# Mutations in an antibody Fv against ApaG

The target is the Co2+/Mg2+ efflux protein ApaG from Larsenimonas: MIDDPAAVIDVRVSPEYVAEDSDLKEGSFVFNYDVEIHNHGEQEVQLLRRYWRITQGSGQVQEVRGEGVVGEKPLIAGRGYFSYRSRAVMDCEVGVMEGSYTFSGDGGVEFEVSIPPFRLSPPNSVH

The starting Fv is: VH: QVQLVQSGSELKKPGASVKVSCKASGYTKYLSLLNWVRQAPGQGLEWMGWINKLMGKPTYAQGFTGRFVFSLDTSVSTAYLQISSLKAEDTAVYYCARPPQEQPFESSPSGPKGVWGQGTTVTVSS VL: DIQMTQSPSTLSASVGDRVTITCRASQSIYDVLAWYQQKPGKAPKLLIYKASTLESGVPSRFSGSGSGTEFTLTISSLQPDDFATYYCQQYYSYLLTFGQGTKLEIK

Predicted structure:
Amino acid sequence: MIDDPAAVIDVRVSPEYVAEDSDLKEGSFVFNYDVEIHNHGEQEVQLLRRYWRITQGSGQVQEVRGEGVVGEKPLIAGRGYFSYRSRAVMDCEVGVMEGSYTFSGDGGVEFEVSIPPFRLSPPNSVH
Amino acid sequence: QVQLVQSGSELKKPGASVKVSCKASGYTKYLSLLNWVRQAPGQGLEWMGWINKLMGKPTYAQGFTGRFVFSLDTSVSTAYLQISSLKAEDTAVYYCARPPQEQPFESSPSGPKGVWGQGTTVTVSS
Amino acid sequence: DIQMTQSPSTLSASVGDRVTITCRASQSIYDVLAWYQQKPGKAPKLLIYKASTLESGVPSRFSGSGSGTEFTLTISSLQPDDFATYYCQQYYSYLLTFGQGTKLEIK
């Protein structure tokens, strides 16, 4: 019997609009997003792959798949965590970002952890 | 709109060092990441690695983790490749390259390379 | 590292021909693949990204397809300007790799 390994992985994402890197005239809206991944289990896991989907207010959908994050496949010790910062650039002020990570756990068994949708918007944006 | 202009060709002896520059012109506010690519004479393209402003340290492909150093000076919109202890096998054209000015979803070095410098030929011979 | 193998290494063709170049990845890269064109003495030029999306300004006679481990670049009606070397590149891994290249020559 294998417990659900995804249940002990907590992913927290904090987006931030970057006004100084954005260009309203060119329609470029830049967001940093800080990710924290907490392993509340006892066994080490390795982040293998990422998937992101961004749905912009215009209806445009963009998807990214890739190996690891920020140039590595981090090993996250039991009761440990990993954090990183990355960036999303939109051609619209508002969007929704969602995704998943695939991990390798005990015995090399792969499992997926979903990231619930979260909003990207500048402060004081009007819908 | 963004152009990458590299420094001129270099002729060096084995054991010397070289520093190749890559200057962004046009809309330079987004010089946040840059890739380096090598092409030896008559050979294919070889990705060397990249540097990203957000990460603070470069990523090097295997085989480029020793004598090769990437740096980025955002104040003059210029990236540098330094190669120390030059060997004859370092003779190649070196390109800088990056994604288009606005990457709609940038989170890692992994992006198509839509903007390329003209290349810098480094020749290492006795 | 993810190995990218192109075939053929050299392809001879005539103006007006339909040509196909293939690229095989050593493991799934989903659709995270680009195609480049390079002429002698020039920097590479991006043609296609995300396996099938045409870069702005690239003629519509170029198309890409595939996912997973097998990918193709097709030129529907070869023009004189298309004689060049073509490279695929996976950008799925944080360690990017190019295929070895396919030289397209005039028959």
């Amino acid at each position: 019997m294998i417990d659900d390994p995804a249940a002990v992985i907590d992913v927290r994402v904090s987006p931030e609009y970057v006004a100084e890197d954005s260009d309203l005239k060119e329609g470029s809206f830049v967001f940093n997003y800080d990710v924290e991944i907490h392993n509340h289990g006892e066994q080490e896991v390795q982040l293998l792959r990422r998937y992101w989907r961004i749905t912009q207010g215009s209806g445009q959908v963009q998807e990214v798949r890739g190996e690891g994050v920020v140039g590595e496949k981090p090993l996250i010790a039991g009761r440990g965590y990993f954090s990183y910062r990355s960036r999303a650039v939109m051609d619209c002020e508002v969007g929704v970002m969602e995704g998943s990570y695939t991990f390798s756990g005990d015995g090399g068994v792969e499992f997926e952890v979903s990231i619930p949708p979260f909003r990207l918007s500048p402060p004081n944006s009007v819908h | 709109q963004v152009q990458l202009v590299q420094s001129g060709s270099e002729l060096k002896k084995p054991g010397a060092s070289v520093k190749v520059s890559c200057k962004a012109s046009g809309y330079t506010k987004y010089l946040s990441l840059l890739n380096w690519v090598r092409q030896a004479p008559g050979q294919g393209l070889e990705w060397m690695g990249w540097i990203n402003k957000l990460m603070g340290k470069p990523t090097y492909a295997q085989g480029f983790t020793g004598r090769f150093v990437f740096s980025l000076d955002t104040s003059v919109s210029t990236a540098y490749l330094q190669i120390s202890s030059l060997k004859a096998e370092d003779t190649a054209v070196y390109y800088c390259a990056r994604p288009p000015q606005e990457q709609p979803f940038e989170s890692s070095p992994s992006g198509p390379k839509g903007v390329w410098g003209q290349g810098t030929t480094v020749t290492v011979s006795s | 590292d993810i190995q990218m193998t192109q075939s053929p290494s050299t392809l001879s063709a005539s103006v007006g021909d339909r040509v196909t170049i293939t690229c095989r990845a050593s493991q799934s890269i989903y659709d995270v693949l680009a195609w480049y064109q390079q002429k002698p003495g020039k920097a590479p030029k991006l043609l296609i990204y995300k396996a099938s999306t045409l870069e702005s300004g690239v003629p519509s006679r170029f198309s890409g397809s595939g996912s997973g481990t097998e990918f193709t670049l097709t030129i529907s009606s070869l023009q004189p300007d298309d004689f060049a070397t073509y490279y695929c590149q996976q950008y799925y891994s944080y360690l990017l790799t190019f295929g070895q290249g396919t030289k397209l020559e005039i028959k």

Numbering is sequential along each chain. Binder residues are marked VH or VL; all others belong to the target.

The site is mostly β-strand and carries several arginines. At the start, CDR-H3 lies against Arg50, Val64 and Ser86 through Val89. CDR-H1 reaches Asp21, CDR-H2 touches Val70 and Arg87, and VL meets Arg49 and parts of the stretch from Glu63 to Lys73. All structures and binding effects here, however plausible, are computed rather than measured.

## VH L54F and VL S93K

VH Leu54 rests on Ser86 and Arg87, and VL Ser93 hydrogen-bonds to Glu67. Owing to these mutations, the predicted complex weakens sharply. No reliable pose emerges, and either larger side chain could be responsible.

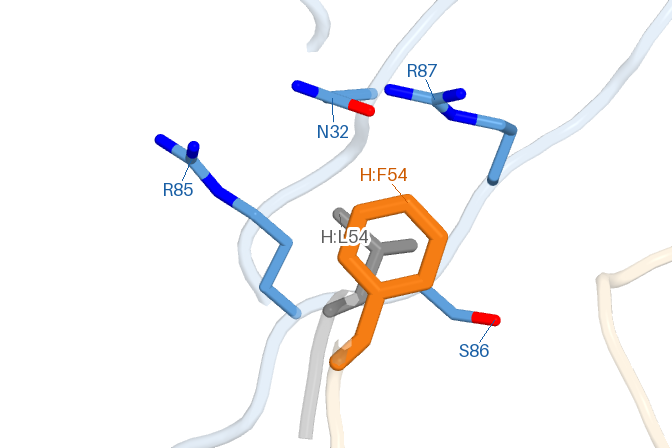
VH L54F near Arg85, Ser86 and Arg87, with the old side chain gray, the new one orange and target residues blue. Each close-up shows one of several predicted models, with close polar atoms joined by dashes; the discussion ignores those that don't recur across predictions.

## VH S110R

VH Ser110, in CDR-H3, makes no lasting contact. If the binder undergoes S110R, its complex is expected to form far less readily. The model finds no dependable placement. A long cation may be unwelcome in a loop that approaches Arg50.

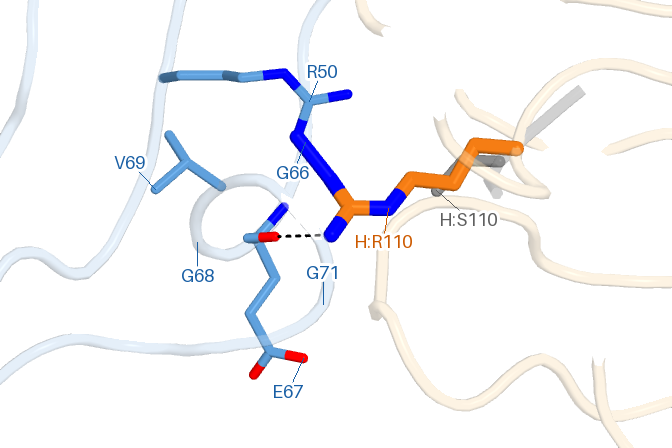
VH S110R with Arg50, Glu67 and Val69.

## VH P104Q

VH Pro104, in CDR-H3, touches Gln62 and shares a backbone hydrogen bond with Val89. Introducing P104Q raises predicted affinity, and this variant becomes the running best. The glutamine keeps the backbone bond, while VH Glu106 gains a salt bridge to Arg50 and a hydrogen bond to Trp52. Removing proline's ring probably lets the loop settle more favorably.

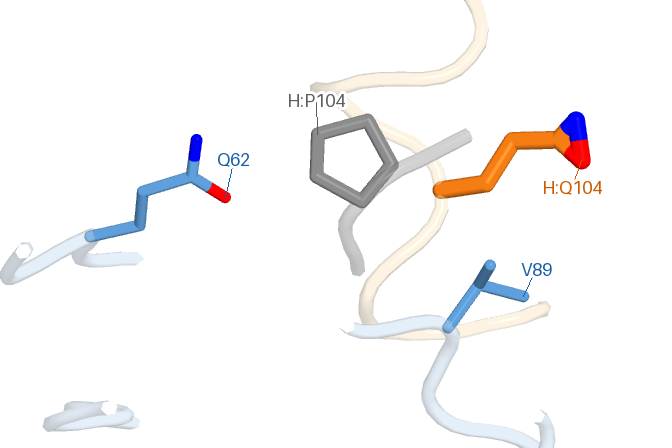
VH P104Q with Gln62 and Val89.

## VH M55L and VL Y92I

VH Met55 leans on Val70. VL Tyr92, in CDR-L3, covers Gly66 and Glu67, with a backbone hydrogen bond to the latter. The modeled complex suggests that this pair, versus the running best, loosens binding. VH Leu55 still reaches Val70, but VL Ile92 no longer packs against Glu67, and VH Tyr30 leaves Asp21 and Arg87. A branched side chain may cover this strand less well than a ring, though neither mutation is isolated.

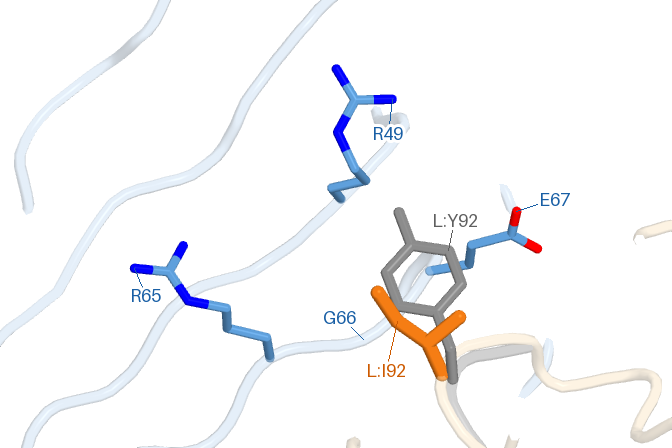
VL Y92I with Arg49, Gly66 and Glu67.

## VH K53R

VH Lys53, in CDR-H2, forms a salt bridge with Asp21 but sits near the like charge of Arg87. With K53R, binding holds about steady in the model, and the lysine stays. The arginine makes no lasting contact, so losing an attraction and a repulsion may roughly cancel.

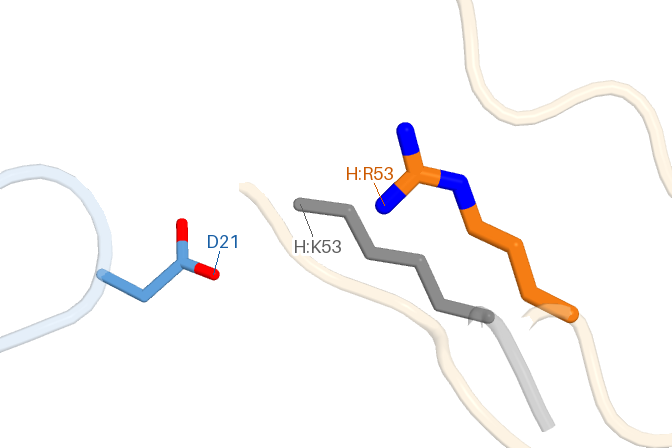
VH K53R with Asp21.

## VH E106Y

VH Glu106 pairs with Arg50, hydrogen-bonds to Tyr33 and Trp52, and meets Arg87 backbone to backbone. Following E106Y, predicted binding is reduced. The tyrosine keeps the backbone bond and lies against Arg87 and Val89, which apparently fails to replace the carboxylate's polar contacts.

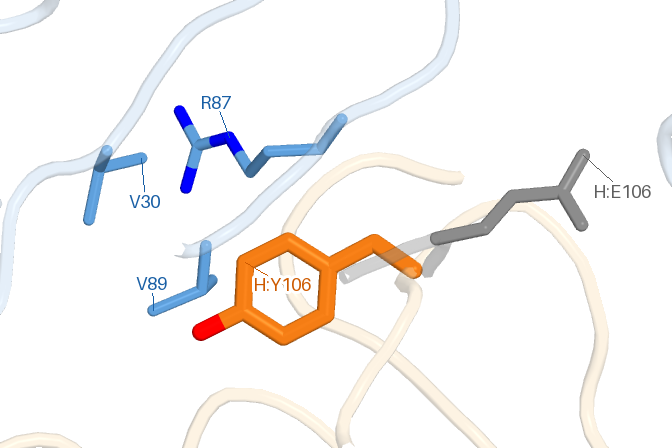
VH E106Y with Arg87 and Val89, the old binder laid onto the new pose.

## VH M55E and VL Y92R

VH Met55 contacts Val70, and VL Tyr92 lies over Gly66 and Glu67. Owing to these two mutations, the modeled complex weakens greatly. No trustworthy pose remains. A carboxylate beside nonpolar Val70 or another cation near Arg49 and Arg65 could each be costly.

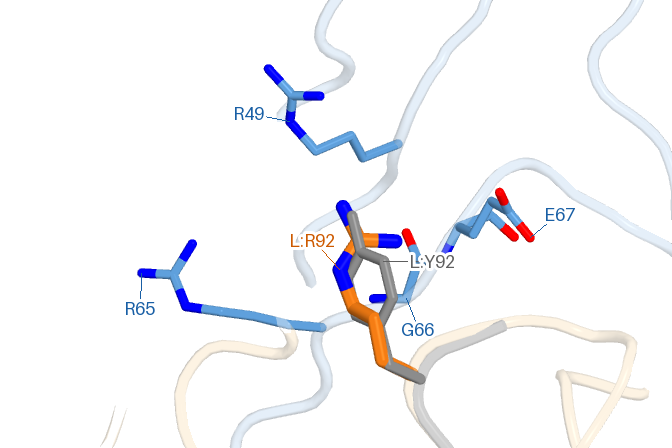
VL Y92R with Arg49, Arg65 and Glu67, the variant laid onto the earlier design's pose.

## VL Y30R

VL Tyr30, in CDR-L1, lies against Arg49 and Arg65 and hydrogen-bonds to Arg49. If the binder undergoes Y30R, its complex is predicted to form much less readily. The variant cannot be placed with confidence. Aromatic rings pair well with arginine, whereas a third positive charge probably repels these two.

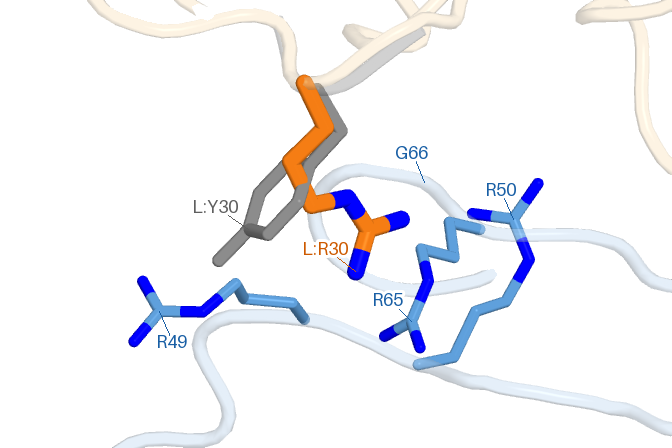
VL Y30R with Arg49 and Arg65, the variant laid onto the earlier design's pose.

## VH F105W

VH Phe105, in CDR-H3, touches Ile54, Gln62 and Val64. Introducing F105W leaves predicted affinity about the same, so it is not carried forward. The larger ring adds Trp52, Ala88 and Met97, plus a backbone bond to Ala88. However, VH Glu106 loses its bond to Trp52 and VH Tyr30 leaves Arg87, perhaps offsetting the gain.

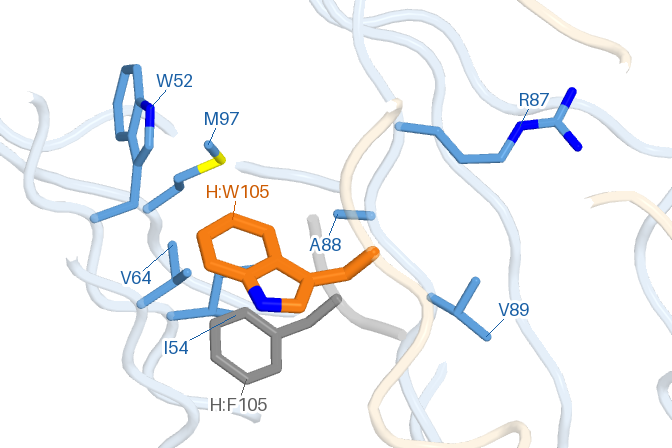
VH F105W with Trp52, Ile54, Val64, Ala88 and Met97.

## VH S32D and VL S93T

VH Ser32 only grazes Arg87, while VL Ser93 hydrogen-bonds to Glu67. The modeled complex suggests that these mutations loosen binding. The aspartate gains no salt bridge, and the threonine touches Glu67 without the hydrogen bond. VL Tyr30 also loses its bond to Arg49. Those losses are plausible causes, but the two mutations cannot be separated.

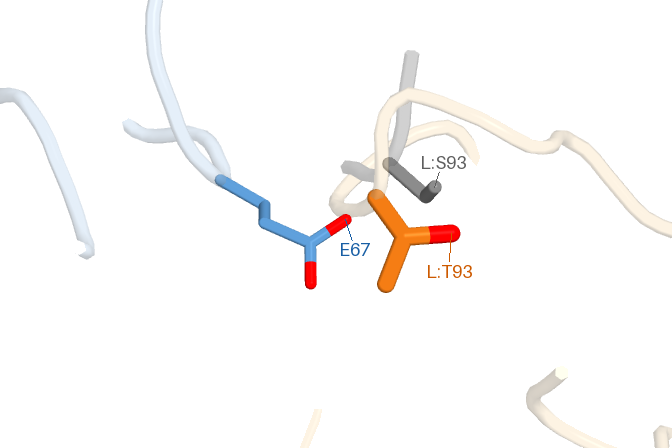
VL S93T with Glu67.

## VL Y92F

VL Tyr92 sits on Gly66 and Glu67, bonded to the Glu67 backbone. With Y92F, binding rises in the model, giving a new running best. The phenylalanine keeps these contacts and adds Arg49. Without the hydroxyl, the ring may fit more closely against that arginine.

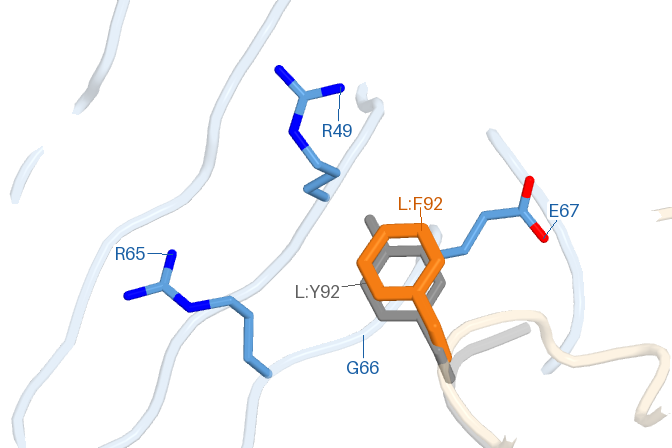
VL Y92F with Arg49, Gly66 and Glu67.

## VH M55I and VL F92Y

VH Met55 rests on Val70, and VL Phe92 spans Arg49, Gly66 and Glu67. Following these mutations, predicted binding is reduced. The isoleucine keeps Val70, while the restored tyrosine loses Arg49. Since this undoes the preceding gain, the hydroxyl is the likelier cause.

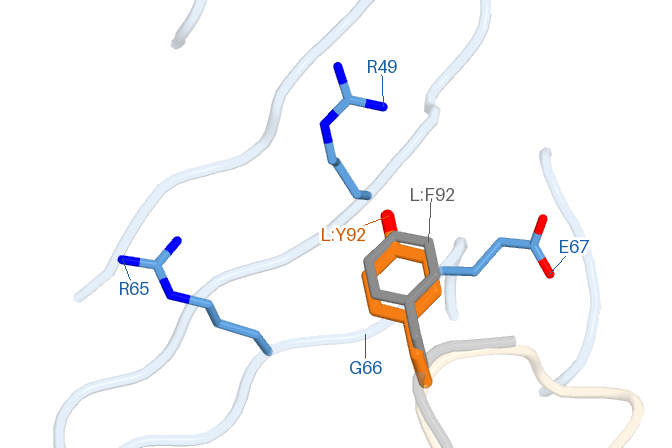
VL F92Y with Arg49, Gly66 and Glu67.

## VH N52D and VH Q104G

VH Asn52, in CDR-H2, has no stable contact, and VH Gln104 touches Val89 and bonds to its backbone. Owing to this pair, the predicted complex strengthens, and both mutations join the running best.

The pose shifts. VH Asp52 forms a salt bridge with Arg87, the VH Gly104 backbone hydrogen-bonds to Tyr33, and VH Pro109 reaches Asp91, while VH Glu106 gives up Arg50. The new charge pair and glycine's backbone freedom may both help, but neither is tested alone.

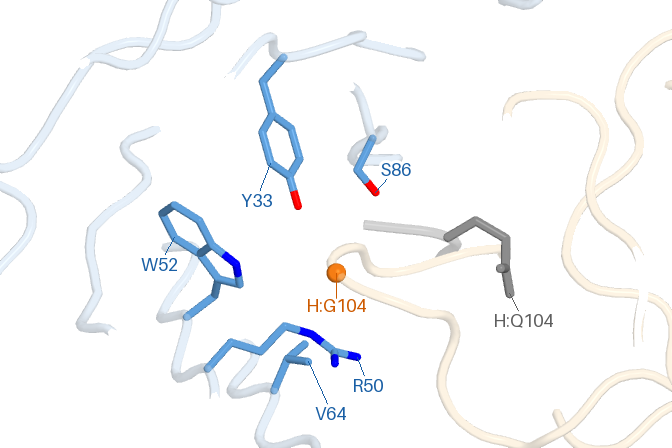
VH Q104G with Tyr33, Arg50 and Trp52, the old binder laid onto the new pose.

## VH M55I

VH Met55 still lies against Val70. If the binder undergoes M55I alone, its complex is expected to form about as readily, and methionine is retained. Isoleucine makes the same contact, suggesting that either nonpolar side chain serves. This also supports attributing the earlier paired loss to VL F92Y, although the background has changed.

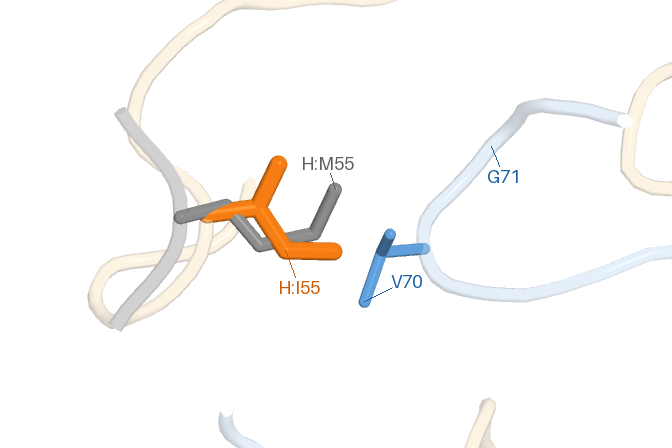
VH M55I with Val70 and Gly71.

## VH L31M and VL V32E

VH Leu31 makes no persistent contact, and VL Val32 just brushes Arg65. Introducing both mutations keeps predicted affinity roughly level, and neither is adopted. The methionine finds no partner, while the glutamate rests on Arg65 and hydrogen-bonds to its backbone. The pose moves, with VH Glu106 regaining Arg50 and VH Pro109 leaving Asp91, so gains and losses may balance.

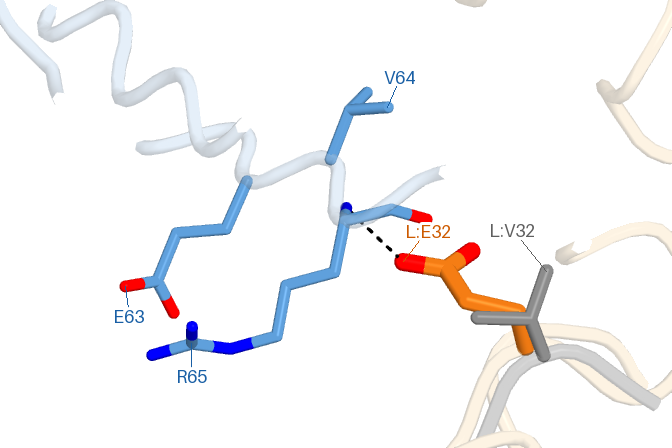
VL V32E with Glu63, Val64 and Arg65.

## VH L54F

VH Leu54 lies along Arg85, Ser86 and Arg87. The modeled complex suggests that L54F, versus the running best, loosens binding. The phenylalanine touches only Arg87, and VH Pro109 loses Asp91. The rigid ring seems to fit this strand less well than leucine, which may also have contributed to the loss when it was paired with VL S93K.

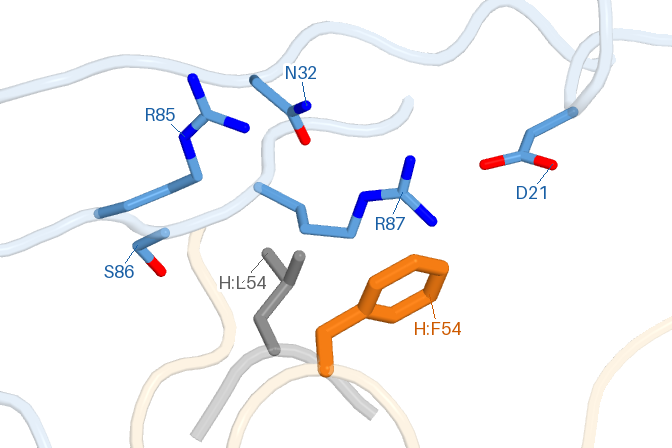
VH L54F with Arg85, Ser86 and Arg87.

## The best design and what ApaG favors

The best design carries VH N52D, VH P104G (by way of glutamine) and VL Y92F. It has a confidently modeled interface and is predicted to bind far better than the start: VH: QVQLVQSGSELKKPGASVKVSCKASGYTKYLSLLNWVRQAPGQGLEWMGWIDKLMGKPTYAQGFTGRFVFSLDTSVSTAYLQISSLKAEDTAVYYCARPPQEQGFESSPSGPKGVWGQGTTVTVSS VL: DIQMTQSPSTLSASVGDRVTITCRASQSIYDVLAWYQQKPGKAPKLLIYKASTLESGVPSRFSGSGSGTEFTLTISSLQPDDFATYYCQQYFSYLLTFGQGTKLEIK

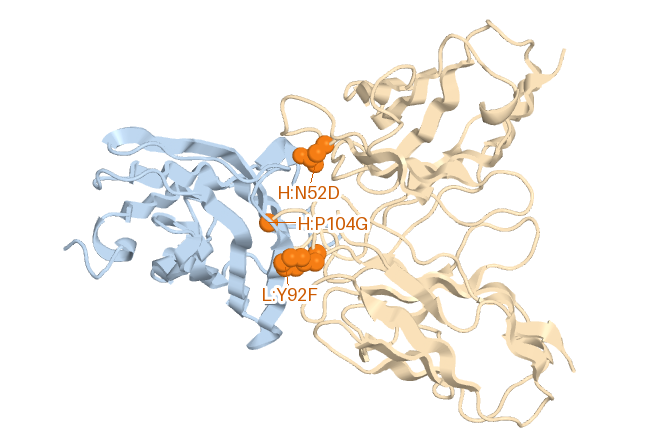
The final complex, with the target pale blue, the binder pale orange and side chains that differ from the start as orange spheres.

On VL, the predictions favor aromatic rings against Arg49 and Arg65: tyrosine at VL 30 and phenylalanine at VL 92, whose backbone also bonds to Glu67. Serine at VL 93 supplies a hydrogen bond to the same glutamate.

In CDR-H2, they favor leucine at VH 54 along Arg85 through Arg87, and methionine or isoleucine at VH 55 against Val70. Aspartate at VH 52 pairs with Arg87, though its benefit is seen only together with glycine at VH 104. In CDR-H3, they favor replacing proline at VH 104 and keeping an aromatic at VH 105. Glutamate outperforms tyrosine at VH 106, although that comparison precedes the shift in pose.

The predictions argue against aromatic bulk at VH 54 and, most strongly, against new positive charge facing this arginine-rich surface. Arginine at VL 30 or VH 110 is enough alone to unsettle the modeled complex, and both paired variants that add a cation fare similarly.